# Side-chain recognition between a minibinder and ThiS

The target was the thiamine biosynthesis protein ThiS from an unclassified Candidatus Rokubacteria bacterium.

Target sequence: MKVILRNPKREVQVAGGRRVKDVLRELEIIPETVLVIRGDTLVTADQMVTDDDTIELRPVMSGGSASRGAPRGEASGEMIGDAS

Starting minibinder: SMERDVRIAKYLVRKIVNYYKNDSPEEQVRRLEEIVENLENEDTDSPWLKRELRILIRLLRKAIKKIKKQM

Backbone model:
Amino acid sequence: MKVILRNPKREVQVAGGRRVKDVLRELEIIPETVLVIRGDTLVTADQMVTDDDTIELRPVMSGGSASRGAPRGEASGEMIGDAS
Amino acid sequence: SMERDVRIAKYLVRKIVNYYKNDSPEEQVRRLEEIVENLENEDTDSPWLKRELRILIRLLRKAIKKIKKQM
Repeated sequence: MKVILRNPKREVQVAGGRRVKDVLRELEIIPETVLVIRGDTLVTADQMVTDDDTIELRPVMSGGSASRGAPRGEASGEMIGDAS
Repeated sequence: SMERDVRIAKYLVRKIVNYYKNDSPEEQVRRLEEIVENLENEDTDSPWLKRELRILIRLLRKAIKKIKKQM
């Protein structure tokens, strides 16, 4: 599958057939720091993508590191956060 | 559909707010307001994405108001 990144705009190829969050983990991208766009719509990190899919990652947090809470908040929130 | 868009936006707001849960309320508000500004300044040609971002911005502003009420 293709992942389109911004700043700078570039493309990477990764395996599909898994959840968006697994793709983001491989790319070392914190899910909360980006919007994931498939076509012209937002998708969540829990949604599945296939090898034929293309997604674009749009940063939503300035400064790139997403603040001082980033590493701890991401790890704790994702593993503990059944956010239902 | 509108219902799908609202459901996705609610999920994303919950993830974003939870990301800053260990920060002070003042810092949480500041970070969330920066995200709202980033989204408002996003230059996209897609009318579908514009609509989804508008919904997301509205829900983020509601979350900001809730945090401010508790300060």

Every structure and binding effect described here was inferred by computation rather than observed in an experiment.

## Around the target's E32, V60 and M61

The first design, K15Y/I16T/I35L, ranked far worse than the starting binder. On helix 1, Y15 reached more target surface than lysine had, while T16 only grazed the target's M61. On helix 2, L35 kept isoleucine's contact with the target's V60 but let go of M61, as did the binder's Y20 in the shifted pose. Those losses may have outweighed the tyrosine's gains.

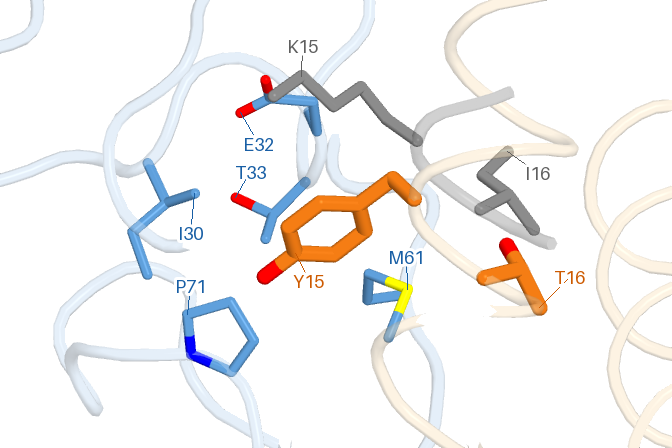
K15Y and I16T near the target's I30, E32 and M61, with the old binder laid onto the new pose, old side chains gray, new ones orange and target residues blue. Dashes in these pictures mark polar contacts in a single prediction; the discussion ignores those that don't recur across predictions.

L39V/K66R ranked worse. V39, on helix 2, settled against the target's V60, which leucine had only brushed; position 66 made no lasting contact with either side chain. The binder moved, gaining some hydrogen bonds but losing the one from its R4 to the target's L42 backbone, leaving no obvious single cause.

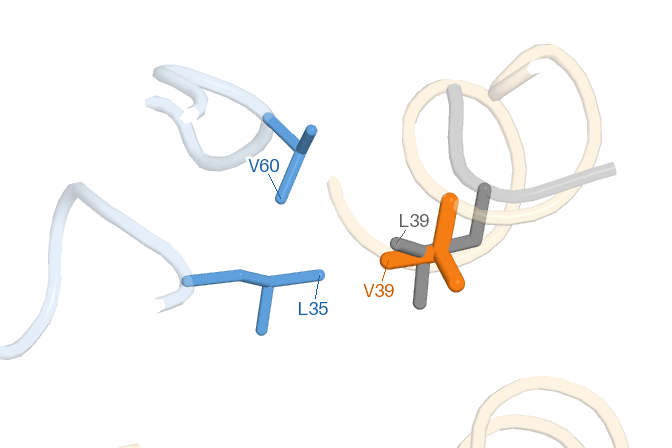
L39V beside the target's L35 and V60.

## The target's R58 and its D40–T44 loop

With I16K/E42W/S46H, the design ranked far worse. No reliable binding geometry emerged, so new contacts could not be assessed. In the binder's loop, E42 had formed salt bridges with the target's R6 and R58, and S46 had hydrogen-bonded to its D40. Bulky rings may have fitted poorly there, although K16 could also have contributed.

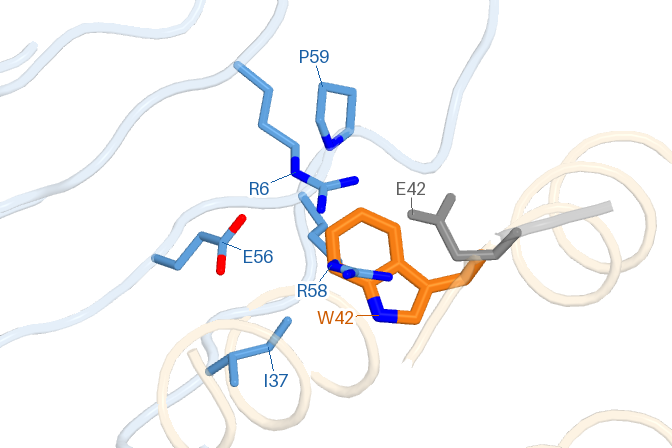
E42W near the target's R6, R58 and P59, with the variant laid onto the earlier design's pose.

I8L/Y20F also ranked far worse, despite two conservative mutations on helix 1. F20 still lay against the target's M61, but L8 contacted its L42 instead of T44. The pose changed, and the binder's R4 lost its hydrogen bonds to the target's T41 and L42. Isoleucine's branching near the backbone may have helped seat this end of the helix.

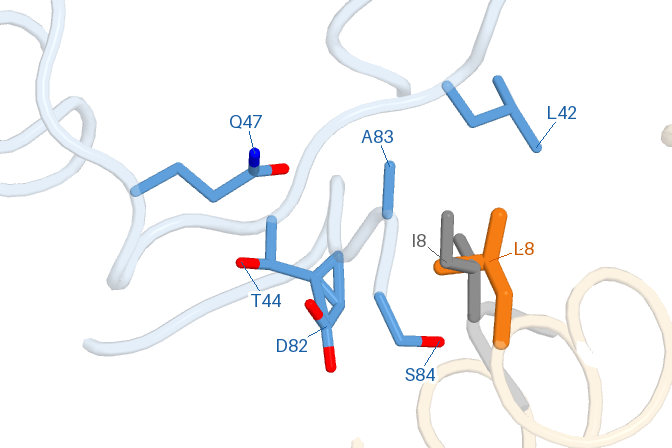
I8L with the target's L42, T44 and Q47.

The design carrying D23L/W48K ranked better and became the running best. Loop position 23 had no persistent target contact before or after. On helix 3, K48 rested against the target's D40 as tryptophan had, while the binder's S46 lost its hydrogen bond to that residue. A positive charge near aspartate, and one fewer acidic group on the binder, plausibly helped, but the contacts did not explain the gain.

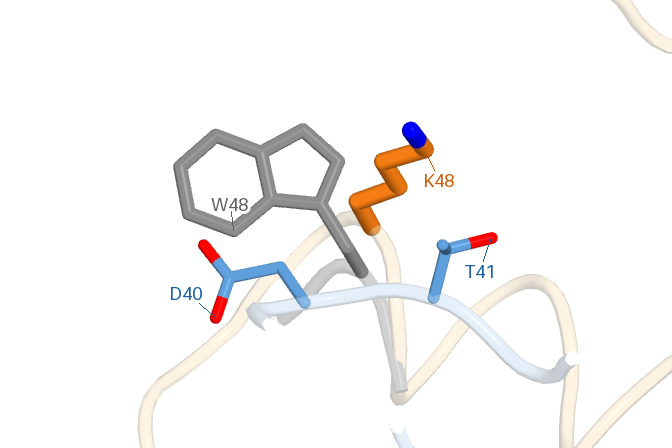
W48K beside the target's D40 and T41.

## The target's P31–V34 backbone and L42

Adding I16R/L39V/L53F gave a design that ranked better still, and all three mutations were carried forward. Where isoleucine had hardly reached the target, R16 hydrogen-bonded to the backbone of its P31, E32 and V34 and lay against E32 and M61. Arginine suits such a site because its long side chain can donate to several carbonyls at once.

On helix 3, F53 pressed against the target's L42, which leucine had only skimmed, whereas V39 loosened its predecessor's contact with the target's L35. The adjusted pose also brought the binder's L12 onto L42 and let its D43 backbone hydrogen-bond to the target's R58. R16 looked important, but its contribution was not isolated.

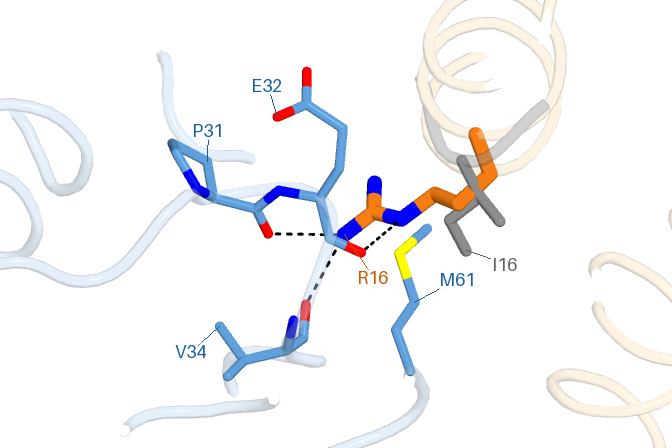
I16R with the target's P31, E32, V34 and M61.

R16N/I35W/L49Y ranked far worse than this new running best. The complex could not be modelled with confidence. Asparagine was probably too short to replace arginine's backbone bonds. Larger rings may also have crowded the places where I35 had met the target's V60 and M61, and L49 its I37 and D40–L42.

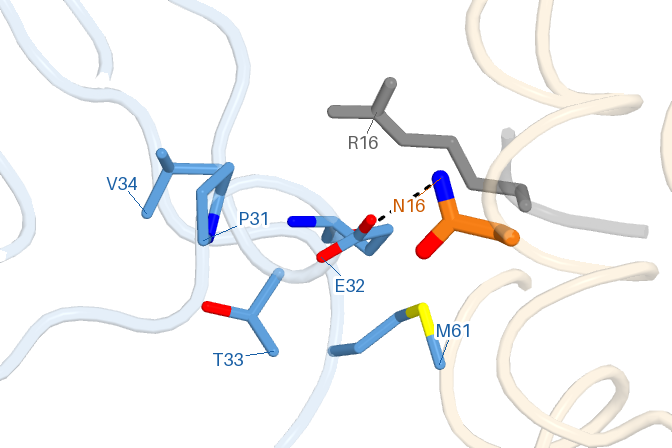
R16N near the target's P31, E32, V34 and M61.

## Polar contacts at the target's T41, E32 and R58

V39I/E52S left the ranking about the same and was not kept. I39 restored packing against the target's L35. On helix 3, S52 still touched the target's L42 but gave up glutamate's hydrogen bonds to T41 and the L42 backbone. Either those bonds mattered little or the added packing compensated.

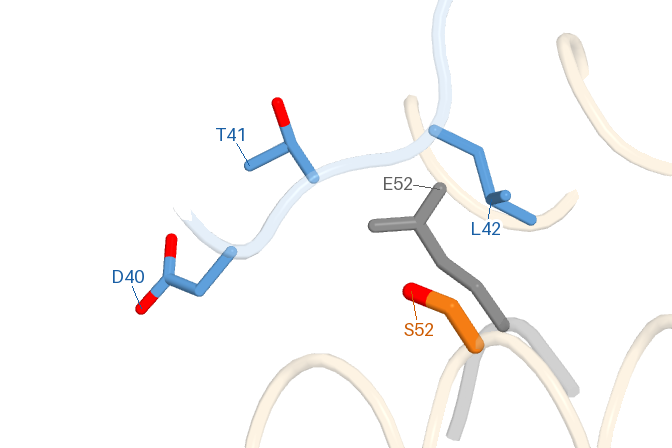
E52S beside the target's D40, T41 and L42.

Reversing two charges with K15E/R31E likewise made little difference, and the running best stood. K15 and R31 had only brushed the target's E32 and G73, respectively. In the shifted pose, E15 sat near the like-charged E32 and E31 made no stable contact. Both positions were probably peripheral enough to tolerate an acid.

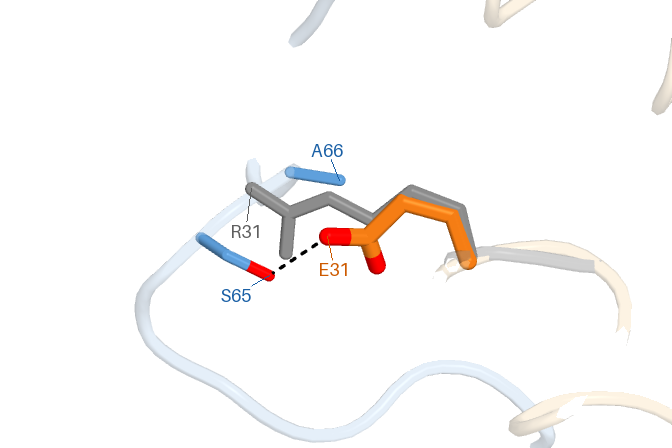
R31E near the target's S65 and A66, with the old binder laid onto the new pose.

E42Y/K48R ranked about level with the running best and was set aside. Y42 surrendered the salt bridges to the target's R6 and R58, but still lay along R58 and hydrogen-bonded to the P59 backbone. R48 met the target's D40 much as lysine had. Position 42 could therefore accommodate a ring, which argued against lost charge alone explaining the earlier E42W design.

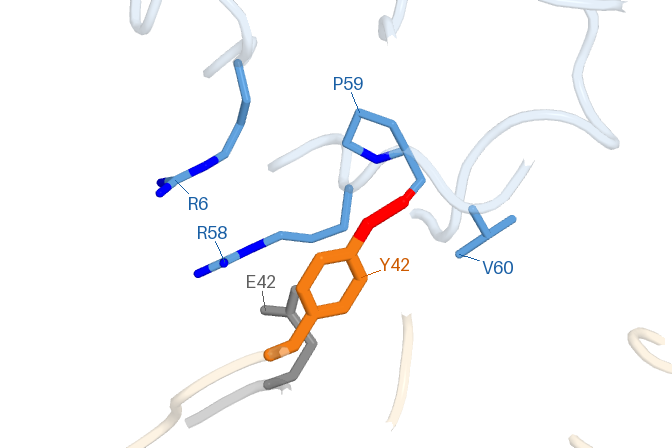
E42Y among the target's R6, R58, P59 and V60.

## Packing along the target's I37–T44

For L12D/L23V/E52D, the ranking was far worse. D12 lost leucine's contact with the target's L42, and V23 lost the contact L23 had by then made with its G73. The shorter D52 kept the bond to the L42 backbone but not to T41. Since serine had been tolerated at 52, placing a charge at the hydrophobic position 12 seemed the likelier problem.

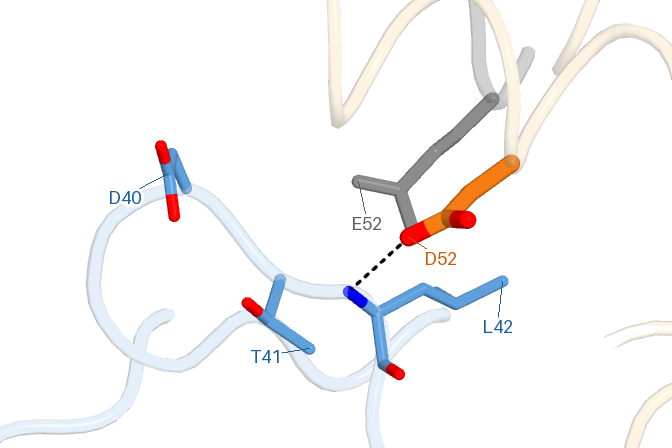
E52D with the target's D40, T41 and L42.

R31P/K48R/E52M ranked worse. R48 gained a salt bridge to the target's D40, while M52 preserved packing on T41 and L42 without glutamate's hydrogen bonds. P31 reached the target's M61, but the binder's Y19 and Y20 both left it. Proline, which lacks a backbone NH, may have disturbed helix 2.

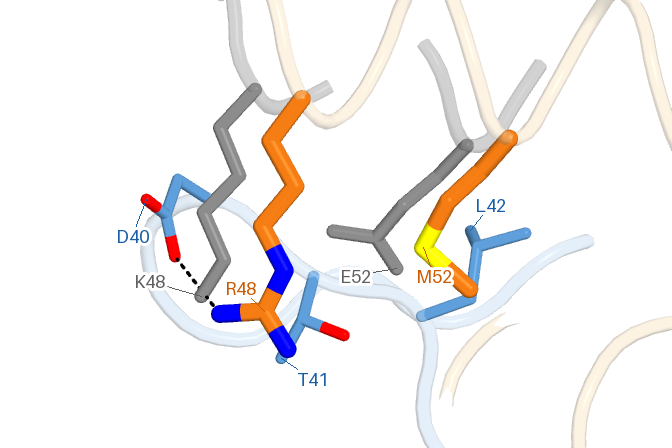
E52M and K48R facing the target's D40, T41 and L42.

The all-hydrophobic set I8L/L23F/L49F ranked far worse. L8 again lacked isoleucine's contact with the target's T44, F23 met its P71 instead of G73, and F49 lost leucine's hold on its L42. The displaced binder also lost the D43 backbone bond to the target's R58. Shape apparently mattered as well as hydrophobicity.

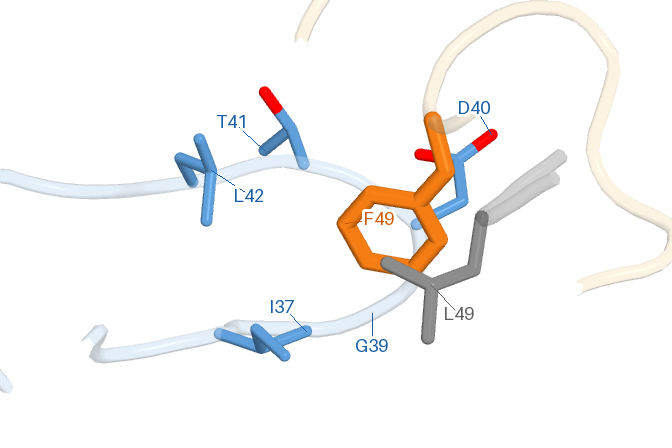
L49F against the target's I37 and G39–L42.

## The target's M61 and L42

I35L/F53H produced a design that ranked worse. As before, the binder's L35 touched the target's V60 but missed M61. The more polar H53 exchanged packing on the target's L42 for a hydrogen bond to its R58, while the binder's D43 lost its own bond there as the pose moved. The new bond seemingly did not repay these losses.

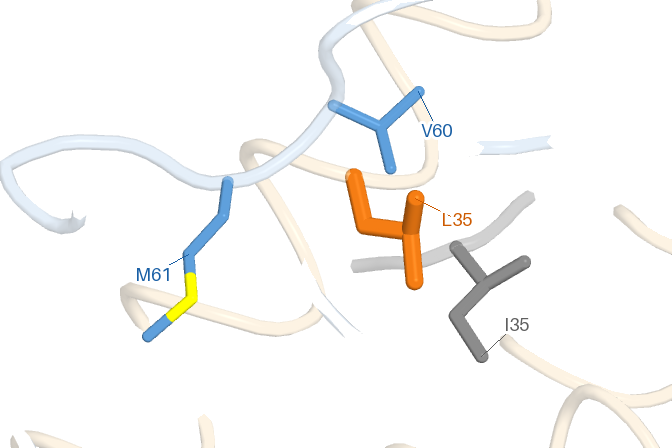
I35L beside the target's V60 and M61.

The ranking barely moved with Y11M/R31K, which was not adopted. On helix 1, M11 kept tyrosine's packing on the target's T44 but could not reproduce its hydrogen bond to D46, suggesting that bond was dispensable. K31 reached the target's M61 as the binder's Y19 left it.

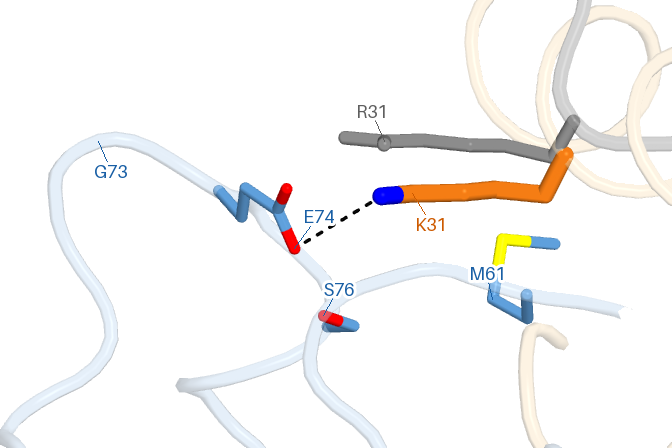
R31K near the target's M61 and G73.

L12F/D43A/E52R ranked worse. A43 retained the bond to the target's R58, which required only backbone atoms. R52 bonded to the target's D40 backbone instead of T41 and L42. In the altered pose, F12 and F53 both left the target's L42 for its L35, so poorer coverage of L42 may have been responsible.

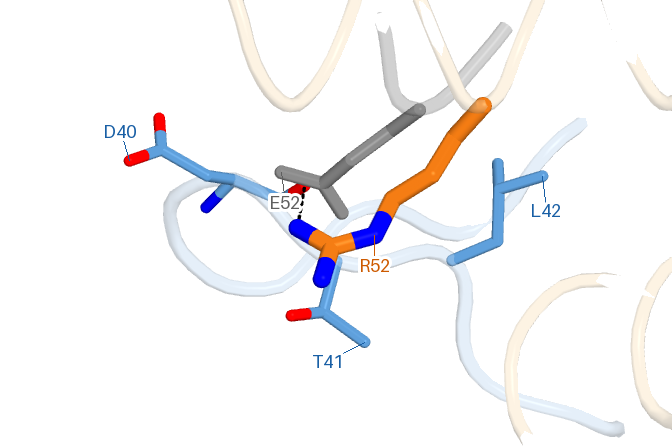
E52R with the target's D40, T41 and L42.

## What the target favors

The best design overall carried I16R/D23L/L39V/W48K/L53F. It ranked far better than the start, with a confidently predicted interface.

Final minibinder: SMERDVRIAKYLVRKRVNYYKNLSPEEQVRRLEEIVENVENEDTDSPKLKREFRILIRLLRKAIKKIKKQM

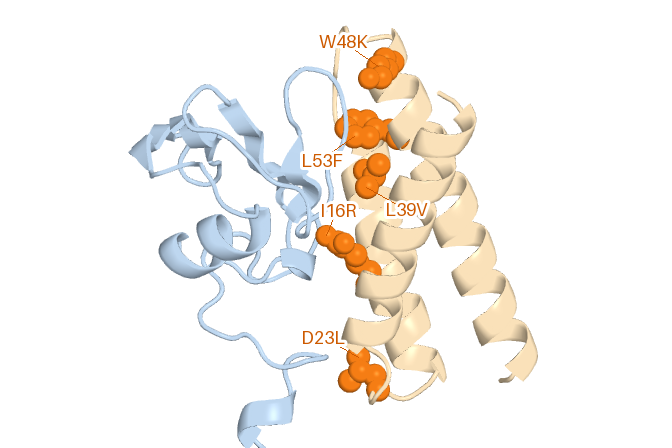
The whole final complex, with the target pale blue, the binder pale orange and side chains that differ from the start as orange spheres.

The predictions favor well-fitted hydrophobic side chains around the target's L42, supplied by the binder's I8, L12, L49 and F53. Isoleucine appears preferable to leucine at 8, where it also reaches the target's T44, and at 35, where it spans V60 and M61 with the binder's Y19 and Y20 nearby.

Among polar contacts, they favor arginine at binder position 16 for the target's P31–V34 backbone, a basic residue at 48 beside its D40, and a pose that preserves the bonds from the binder's R4 to T41 and L42. Positions 11, 15, 31, 42 and 52 tolerated some substitutions.

They disfavor designs with polar residues at 12 or 53, short residues at 16, aromatic rings at 12, 35 or 49, or proline at 31. Because every mutation came with others, each of these preferences remains an inference.